How does a binder grip a patch that is part grease, part charge and part bare backbone? This site on the HTH-type transcriptional regulator TrpI sets leucine and tryptophan among the polar side chains of a helix, beside a loop of lysine, glycine and prolines. The binder is a nanobody. All structures and binding changes here are computed predictions, not measurements.

Target: MAVAPPRPKGPPLNALRAFEAAARLGSFSLAALELNVSPGAVAQHVKAIELWAGASLFERHAQGVRLNQIGERVLPDFEAAFDLLADASRKLRLAAAPSEIRIAALPSVAQLWLSPRLPKIRRVIP

Starting nanobody: QVQLQESGGGLVQAGGSLRLSCAASGSIDDDDLMGWYRQAPGKQREFVAISIVGRTDYAGSVKGRFTISRDNAKNTVYLQMNSLEPEDTAVYYCNVEMFFGGYWGQGTQVTVSA

Structure prediction before any mutation:
Amino acid sequence: MAVAPPRPKGPPLNALRAFEAAARLGSFSLAALELNVSPGAVAQHVKAIELWAGASLFERHAQGVRLNQIGERVLPDFEAAFDLLADASRKLRLAAAPSEIRIAALPSVAQLWLSPRLPKIRRVIP
Amino acid sequence: QVQLQESGGGLVQAGGSLRLSCAASGSIDDDDLMGWYRQAPGKQREFVAISIVGRTDYAGSVKGRFTISRDNAKNTVYLQMNSLEPEDTAVYYCNVEMFFGGYWGQGTQVTVSA
């Protein structure tokens, strides 16, 4: 029997997503487009993470927003975390796919040469 | 799934006070963002007040008149609204953002008559 620990205490995940996208793209509007939400929703989430942290993470510039020193220090960790989450999600989708679709995900050269031998090669992208 | 129930809205004369409550069906803690938003007819929903980790922030138009507070033991957030003006007339919504998801209440009407 496995008893899962409580979920980690932390700021809202949507606030972290909004912070990462706005920081990487330098624009609340571009982040909103990427996340399929309104720019107001991005601004709200950024305000939430700044309030949670007790510090501003952005400063105003002529063409949008720019990270301040605190934001610049932490952004790489959030970029890496969301990249890992995206990678894990892709791996899950591929692992759950039928065998025929898993072949289609192989590089095209490998597909051409390995299709008749697929039962020995069930590898999807690691 | 967290369900939110707002209460405390109603009709009040200008200069009056109301206290809104938002009861959550699930546990809340300091890392959860609790907030109040409002939407007047024909306008977009706008930020009113938020609270997280013992810190608060307010829209400029309500600062000094409205106070957000929370009681985590009761899973409830409050909005004390004083010195109400007709421009405060709106449907007020409670919002909770937790690590795993965000939730909205159904809204409660506040109407401030001249």

Residues are numbered sequentially along each chain, not by an antibody scheme. Each round makes swaps in the parent, the best nanobody so far, which stays in place unless a variant beats it.

What does Ile50Gln/Ile52Trp do in the nanobody's CDR2 loop?

Prediction: The variant ranks far worse, with no reliable pose. In the parent, Ile50 rests against the target's Lys47 and Leu51, and Ile52 against its Leu51 and Trp52. Glutamine brings a polar amide to this greasy surface and tryptophan brings much more bulk, so either could spoil the fit.

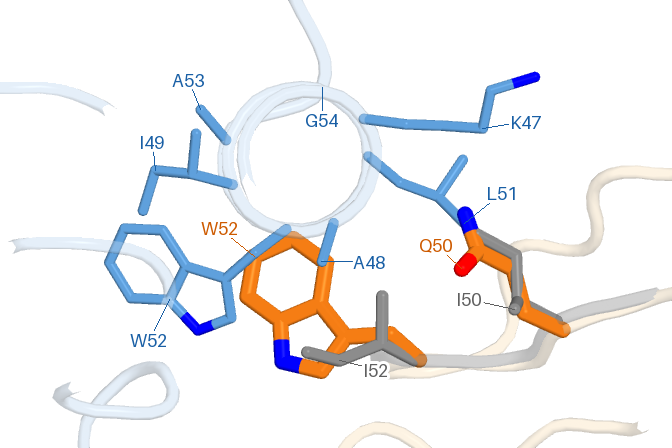
Ile50Gln/Ile52Trp laid onto the parent's pose, with old side chains gray, new ones orange and target residues, including Lys47, Leu51 and Trp52, blue. These views use one predicted model apiece and draw its polar contacts as dashes; the description keeps to bonds found in a majority of the models.

How does Leu33Phe/Ile50Val fare?

Prediction: It comes out far behind, and its placement is uncertain. The parent's Leu33, in CDR1, sits over the target's small Ala48. A rigid ring may crowd that spot, while valine, a carbon short of isoleucine, may cover the target's Lys47 and Leu51 less well.

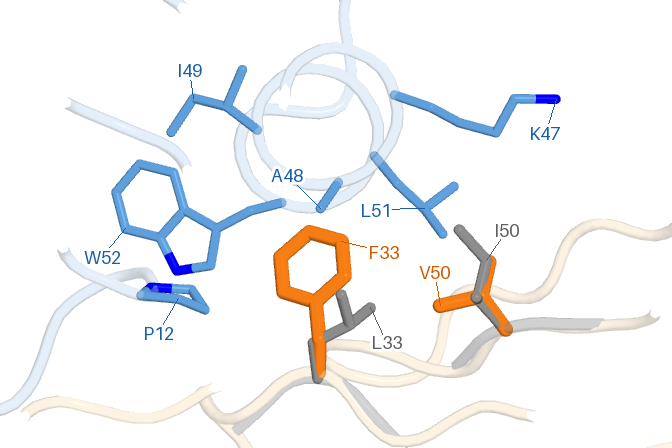
Leu33Phe/Ile50Val laid onto the parent's pose, near target Lys47, Ala48 and Leu51.

What about Thr56Gln/Phe99Trp?

Prediction: Predicted binding is improved, and this becomes the parent. In CDR3, Phe99 lay against the target's Leu13 and shared a backbone-to-backbone hydrogen bond with it. Trp99 keeps both interactions and spreads its larger ring onto the target's Gly10, where the lack of a side chain leaves backbone accessible. Binder position 56 only grazes the target's Leu51 before and after, so tryptophan is the likelier contributor, though the swaps are not tested separately.

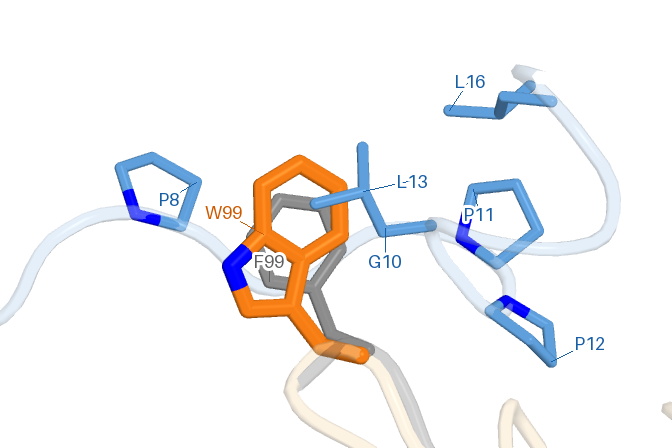
Phe99Trp beside target Gly10, Leu13 and Leu16.

What happens with Asp29Glu/Ile50Arg?

Prediction: The predicted effect is strongly negative, and no convincing complex emerges. The parent's Asp29 forms a salt bridge with the target's Lys9, which glutamate could in principle preserve. Arginine looks harder to accommodate, since it puts a positive charge where the binder's Ile50 meets the target's Leu51 and positively charged Lys47.

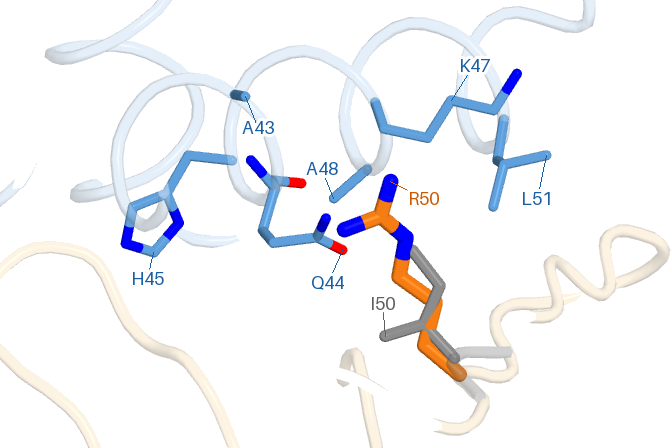
Ile50Arg laid onto the parent's pose, near target Gln44, Lys47 and Leu51.

Where does Leu33Asp/Ile52Phe land?

Prediction: It falls far behind the parent, without a dependable pose. The parent's Leu33 covers the target's Ala48, and its Ile52 nestles among the target's Pro12, Leu51 and Trp52. Burying aspartate there would probably mean stripping water from a charge for little return, and phenylalanine may not fit the space that isoleucine fills.

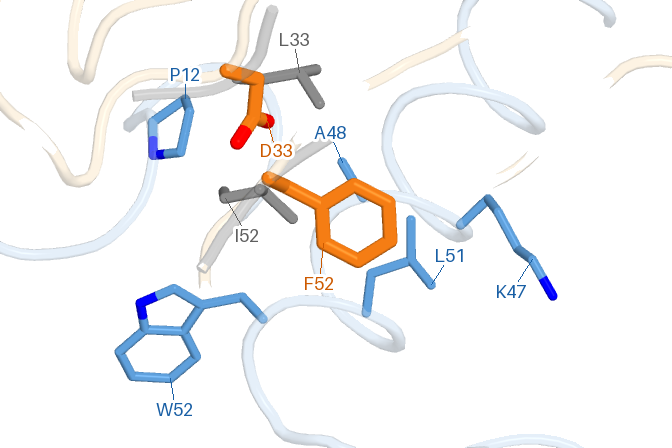
Leu33Asp/Ile52Phe laid onto the parent's pose, near target Pro12, Ala48, Leu51 and Trp52.

How does CDR1 respond to Asp31Glu/Leu33Phe?

Prediction: The design ranks worse. Its Glu31 keeps the hydrogen bond that aspartate made to the target's Trp52, and its Phe33 reaches beyond the target's Ala48 to Pro11, Pro12 and Trp52. Elsewhere, the binder's Asp57 gains a salt bridge to the target's Lys47, and its Ile52 trades the target's Pro12 for Ala48. But the binder's Ile50 loses its hold on the target's Lys47 and Leu51, suggesting that the new contacts come at the expense of more useful packing.

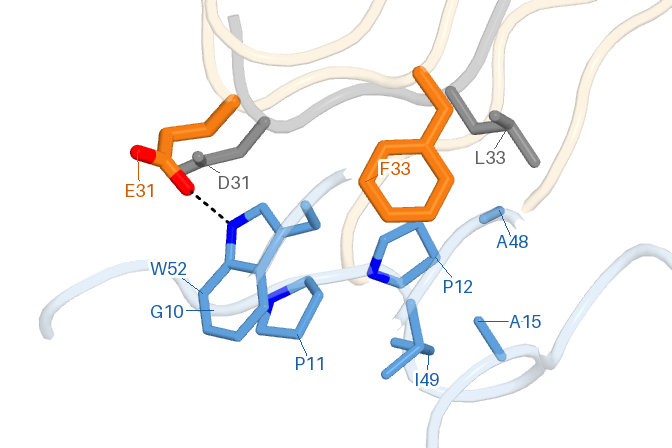
Asp31Glu/Leu33Phe beside target Pro11, Pro12, Ala48 and Trp52.

What follows when Asp57Asn/Glu97Leu removes two negative charges?

Prediction: Predicted binding is sharply reduced, and the pose is unresolved. The parent's Asp57 lies against the target's Lys47, while its Glu97 touches the target's Pro12 and His45 and hydrogen-bonds to Asn14. Leucine's side chain cannot make that bond, and asparagine gives up the charge attraction to lysine. Either loss could matter.

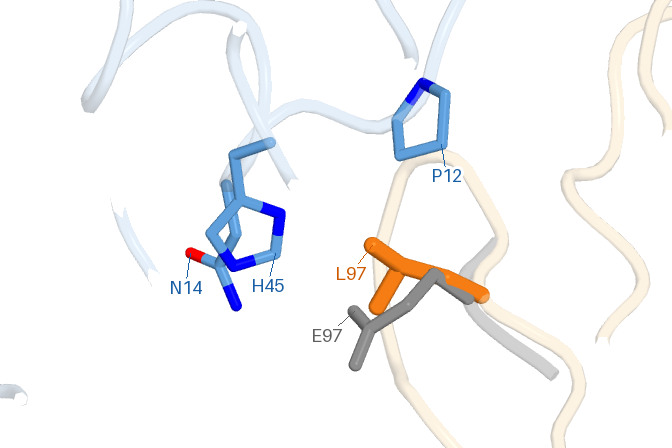
Glu97Leu beside target Pro12, Asn14 and His45.

How does Asp57Trp/Trp99Ile compare with the parent?

Prediction: It ranks far worse and cannot be placed reliably. Isoleucine lacks the broad, flat face that the binder's Trp99 lays on the target's Gly10 and Leu13. At binder position 57, a bulky neutral ring replaces a small acid beside the target's Lys47, so both spots plausibly suffer.

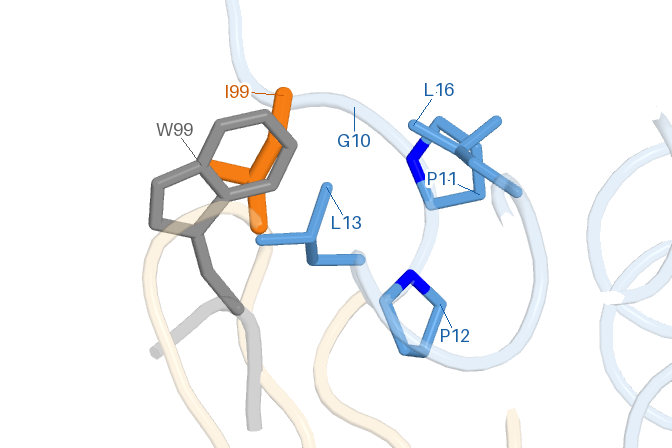
Trp99Ile beside target Gly10, Leu13 and Leu16.

What comes of trimming side chains with Met34Ala/Val53Ala?

Prediction: The pair is predicted to stabilize the complex and is carried forward. The binder's Ala53 still touches the target's Trp52, as valine did, and its position 34 has no consistent target contact with either side chain. Nearby, the binder's Ile52 exchanges the target's Pro12 for Ala48. Smaller side chains may let CDR2 settle against the helix, but the contacts do not reveal which swap helps.

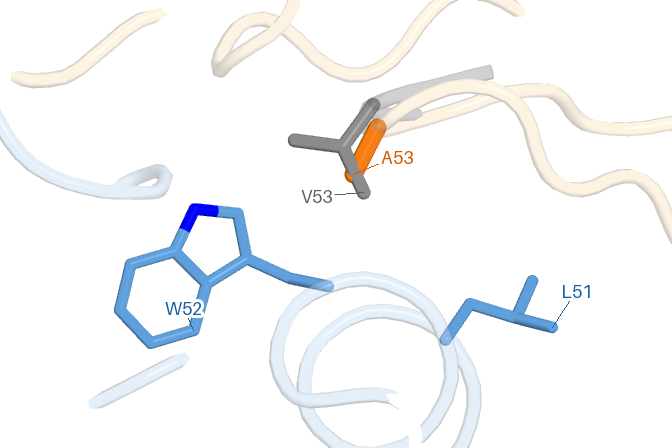
Val53Ala beside target Leu51 and Trp52.

What is the effect of Ile52Leu/Asp57Asn?

Prediction: The variant comes out far behind. Its Leu52 meets the same target residues as isoleucine did, Ala48, Leu51 and Trp52, and its Asn57 keeps the target's Lys47 while adding Leu51. However, the binder's Asp31 loses its hydrogen bond to the target's Trp52. That loss, the altered branching or the missing charge could contribute, though such similar contacts hardly explain so large a drop.

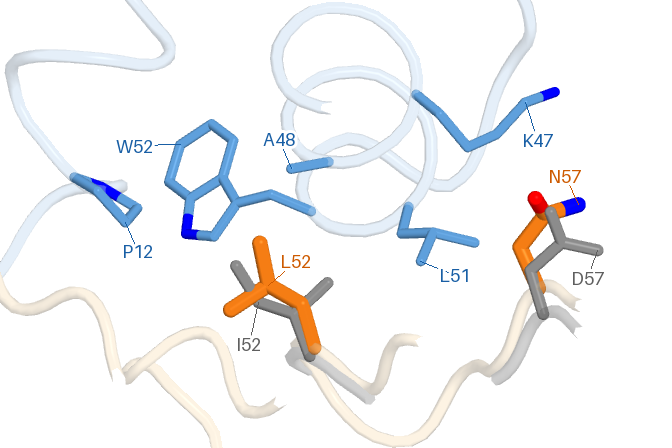
Ile52Leu/Asp57Asn beside target Lys47, Ala48, Leu51 and Trp52.

And how does Ile52Leu/Ala53Leu do?

Prediction: The predicted effect is strongly negative, leaving no trustworthy pose. The parent's Ile52 and Ala53 both lean on the target's Trp52, and adjacent leucines would reshape that surface. Ile52Leu is common to this round and the previous one, which casts suspicion on it without isolating it.

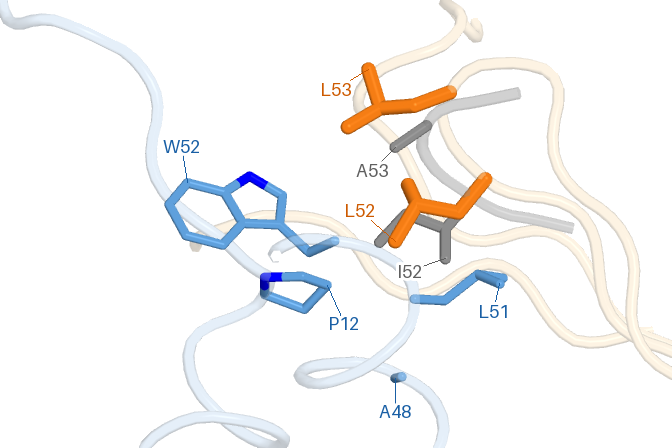
Ile52Leu/Ala53Leu beside target Ala48, Leu51 and Trp52.

What does Asp31Thr/Asp57Ile bring?

Prediction: Predicted binding is greatly reduced, with no clear docking position. The parent's Asp31 both touches and hydrogen-bonds to the target's Trp52, and threonine's hydroxyl may not reach as far as the carboxylate. Isoleucine at binder position 57 also removes the negative charge next to the target's Lys47.

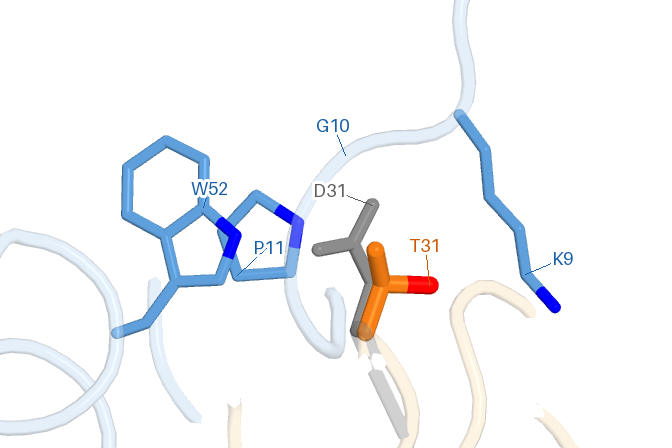
Asp31Thr beside target Lys9, Gly10 and Trp52.

How does the complex take Asp29Pro/Arg55Thr?

Prediction: These swaps are predicted to destabilize it severely, and the pose becomes uncertain. The parent's Arg55 lies along the target's Leu51 and Gly54 and hydrogen-bonds to the backbone of that leucine. Threonine is probably too short to do the same. Proline, meanwhile, cannot form the salt bridge to the target's Lys9 and may distort CDR1.

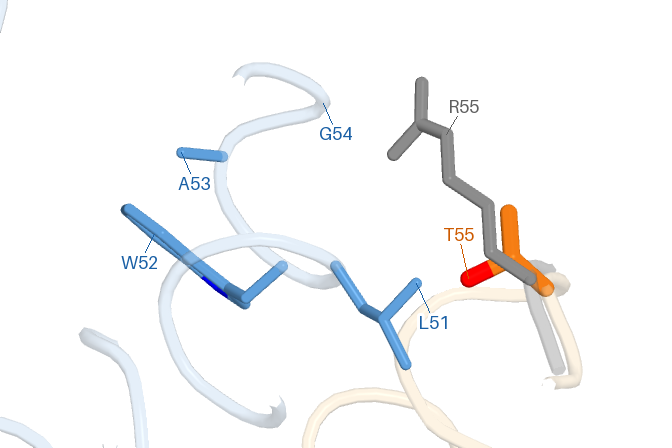
Arg55Thr beside target Leu51, Trp52 and Gly54.

Where does Asp31Thr/Arg55Val rank?

Prediction: It ranks far worse than the parent, with no credible pose. Valine's side chain cannot replace the arginine's hydrogen bond to the backbone of the target's Leu51, and threonine may lose the aspartate's bond to the target's Trp52. Together they would loosen the polar ties around this end of the helix.

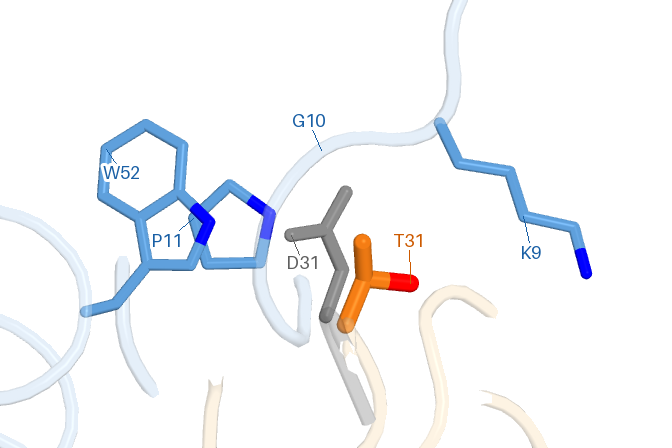
Asp31Thr near target Gly10, Pro11 and Trp52.

What about Asp30Glu/Met98Thr?

Prediction: Predicted binding is essentially unchanged, so the parent stays. Before and after, binder position 30 has no lasting target contact, and position 98 only brushes the target's Pro12 and Leu13. The target's Lys9 gains a salt bridge with the binder's Asp32 and packing from its Phe100, but the binder's Trp99 loses its backbone hydrogen bond to the target's Leu13. These changes may cancel.

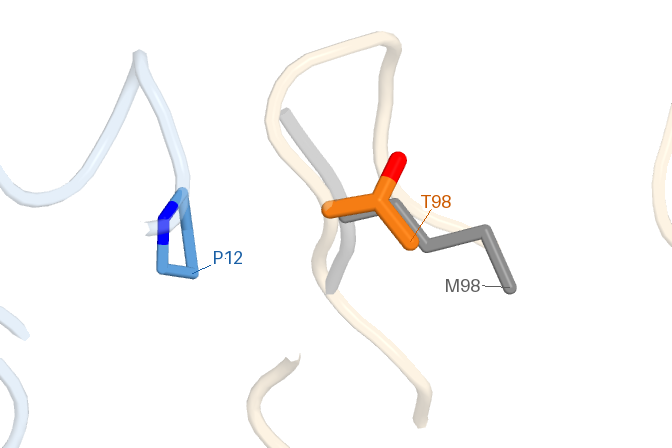
Met98Thr beside target Pro12.

What does Met98Gln/Gly102Asn do in CDR3?

Prediction: It comes out ahead and becomes the parent. The binder's Gln98 skims the target's Pro12 and Leu13, just as methionine did, and its position 102 still makes no steady contact. The gains appear elsewhere: the binder's Leu33 reaches the target's Pro12, and its Glu97 hydrogen-bonds to the target's His45. An indirect effect on loop shape is plausible, though it cannot be assigned to either swap.

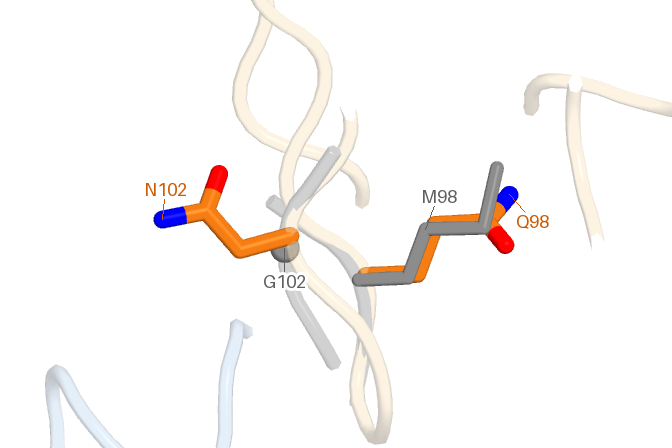
Met98Gln/Gly102Asn, with no target residue close enough to be drawn.

How does Arg55Lys/Trp99Asp fare?

Prediction: The design ranks far worse. Its Lys55 keeps the positive charge and still touches the target's Leu51, but loses the arginine's contact with target Gly54 and its hydrogen bonds to the backbone of target Leu51 and Trp52. The binder's Asp99 retains the backbone bond to the target's Leu13, yet gives up the ring's packing on Gly10, Leu13 and Leu16. New contacts from the binder's Asp29 and Asp32 to the target's Lys9 apparently cannot compensate.

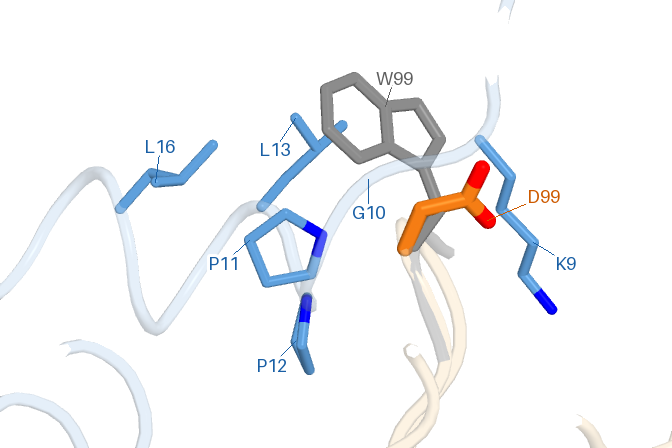
Trp99Asp beside target Gly10, Leu13 and Leu16.

What happens with Ala53Tyr/Gln56Val?

Prediction: The predicted effect is about neutral, and the parent is retained. The binder's Tyr53 touches the target's Trp52 as alanine did, and its Val56, like glutamine, only grazes the target's Leu51. Binder position 53 seems to have room for a large side chain, which adds to the suspicion that Ile52Leu drove the earlier drop with Ala53Leu.

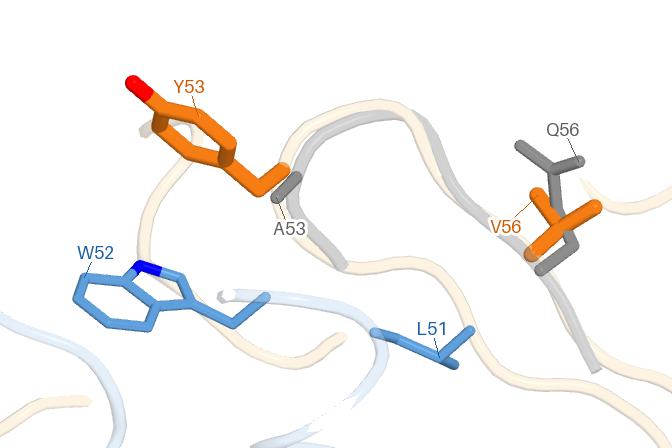
Ala53Tyr/Gln56Val beside target Leu51 and Trp52.

The best design overall carries Met34Ala/Val53Ala/Thr56Gln/Met98Gln/Phe99Trp/Gly102Asn. It ranks far better than the start in the prediction, and its interface is modelled with confidence.

Final nanobody: QVQLQESGGGLVQAGGSLRLSCAASGSIDDDDLAGWYRQAPGKQREFVAISIAGRQDYAGSVKGRFTISRDNAKNTVYLQMNSLEPEDTAVYYCNVEQWFGNYWGQGTQVTVSA

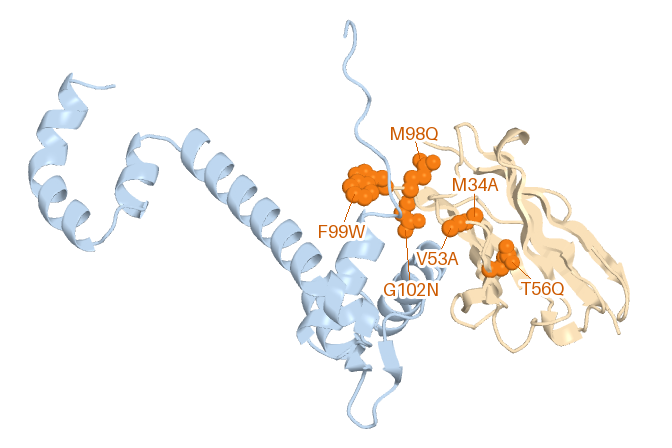
The whole final complex, with the target pale blue, the binder pale orange and the side chains that differ from the start as orange spheres.

So what does this target want? The predictions favor a snug aliphatic core, with the binder's Leu33, Ile50 and Ile52 covering the target's Pro12, Ala48, Leu51 and Trp52. Beside it, they favor a broad aromatic at binder position 99, where tryptophan covers the target's Gly10, Leu13 and Leu16 while its backbone bonds to Leu13.

Around that core, they favor specific polar partners: the binder's Asp31 for the target's Trp52, its Arg55 for the backbone at the helix end, its Asp57 beside the target's Lys47, and its Glu97 at the target's His45. Binder positions 53, 56 and 98 accept more variety, and every predicted gain includes a swap at a position with little or no target contact.

The predictions argue against adding charge or bulk to the aliphatic core, removing the ring at position 99, or assuming that similar residues, such as leucine and isoleucine or lysine and arginine, are interchangeable. Because the swaps come in pairs, each of these preferences remains an inference.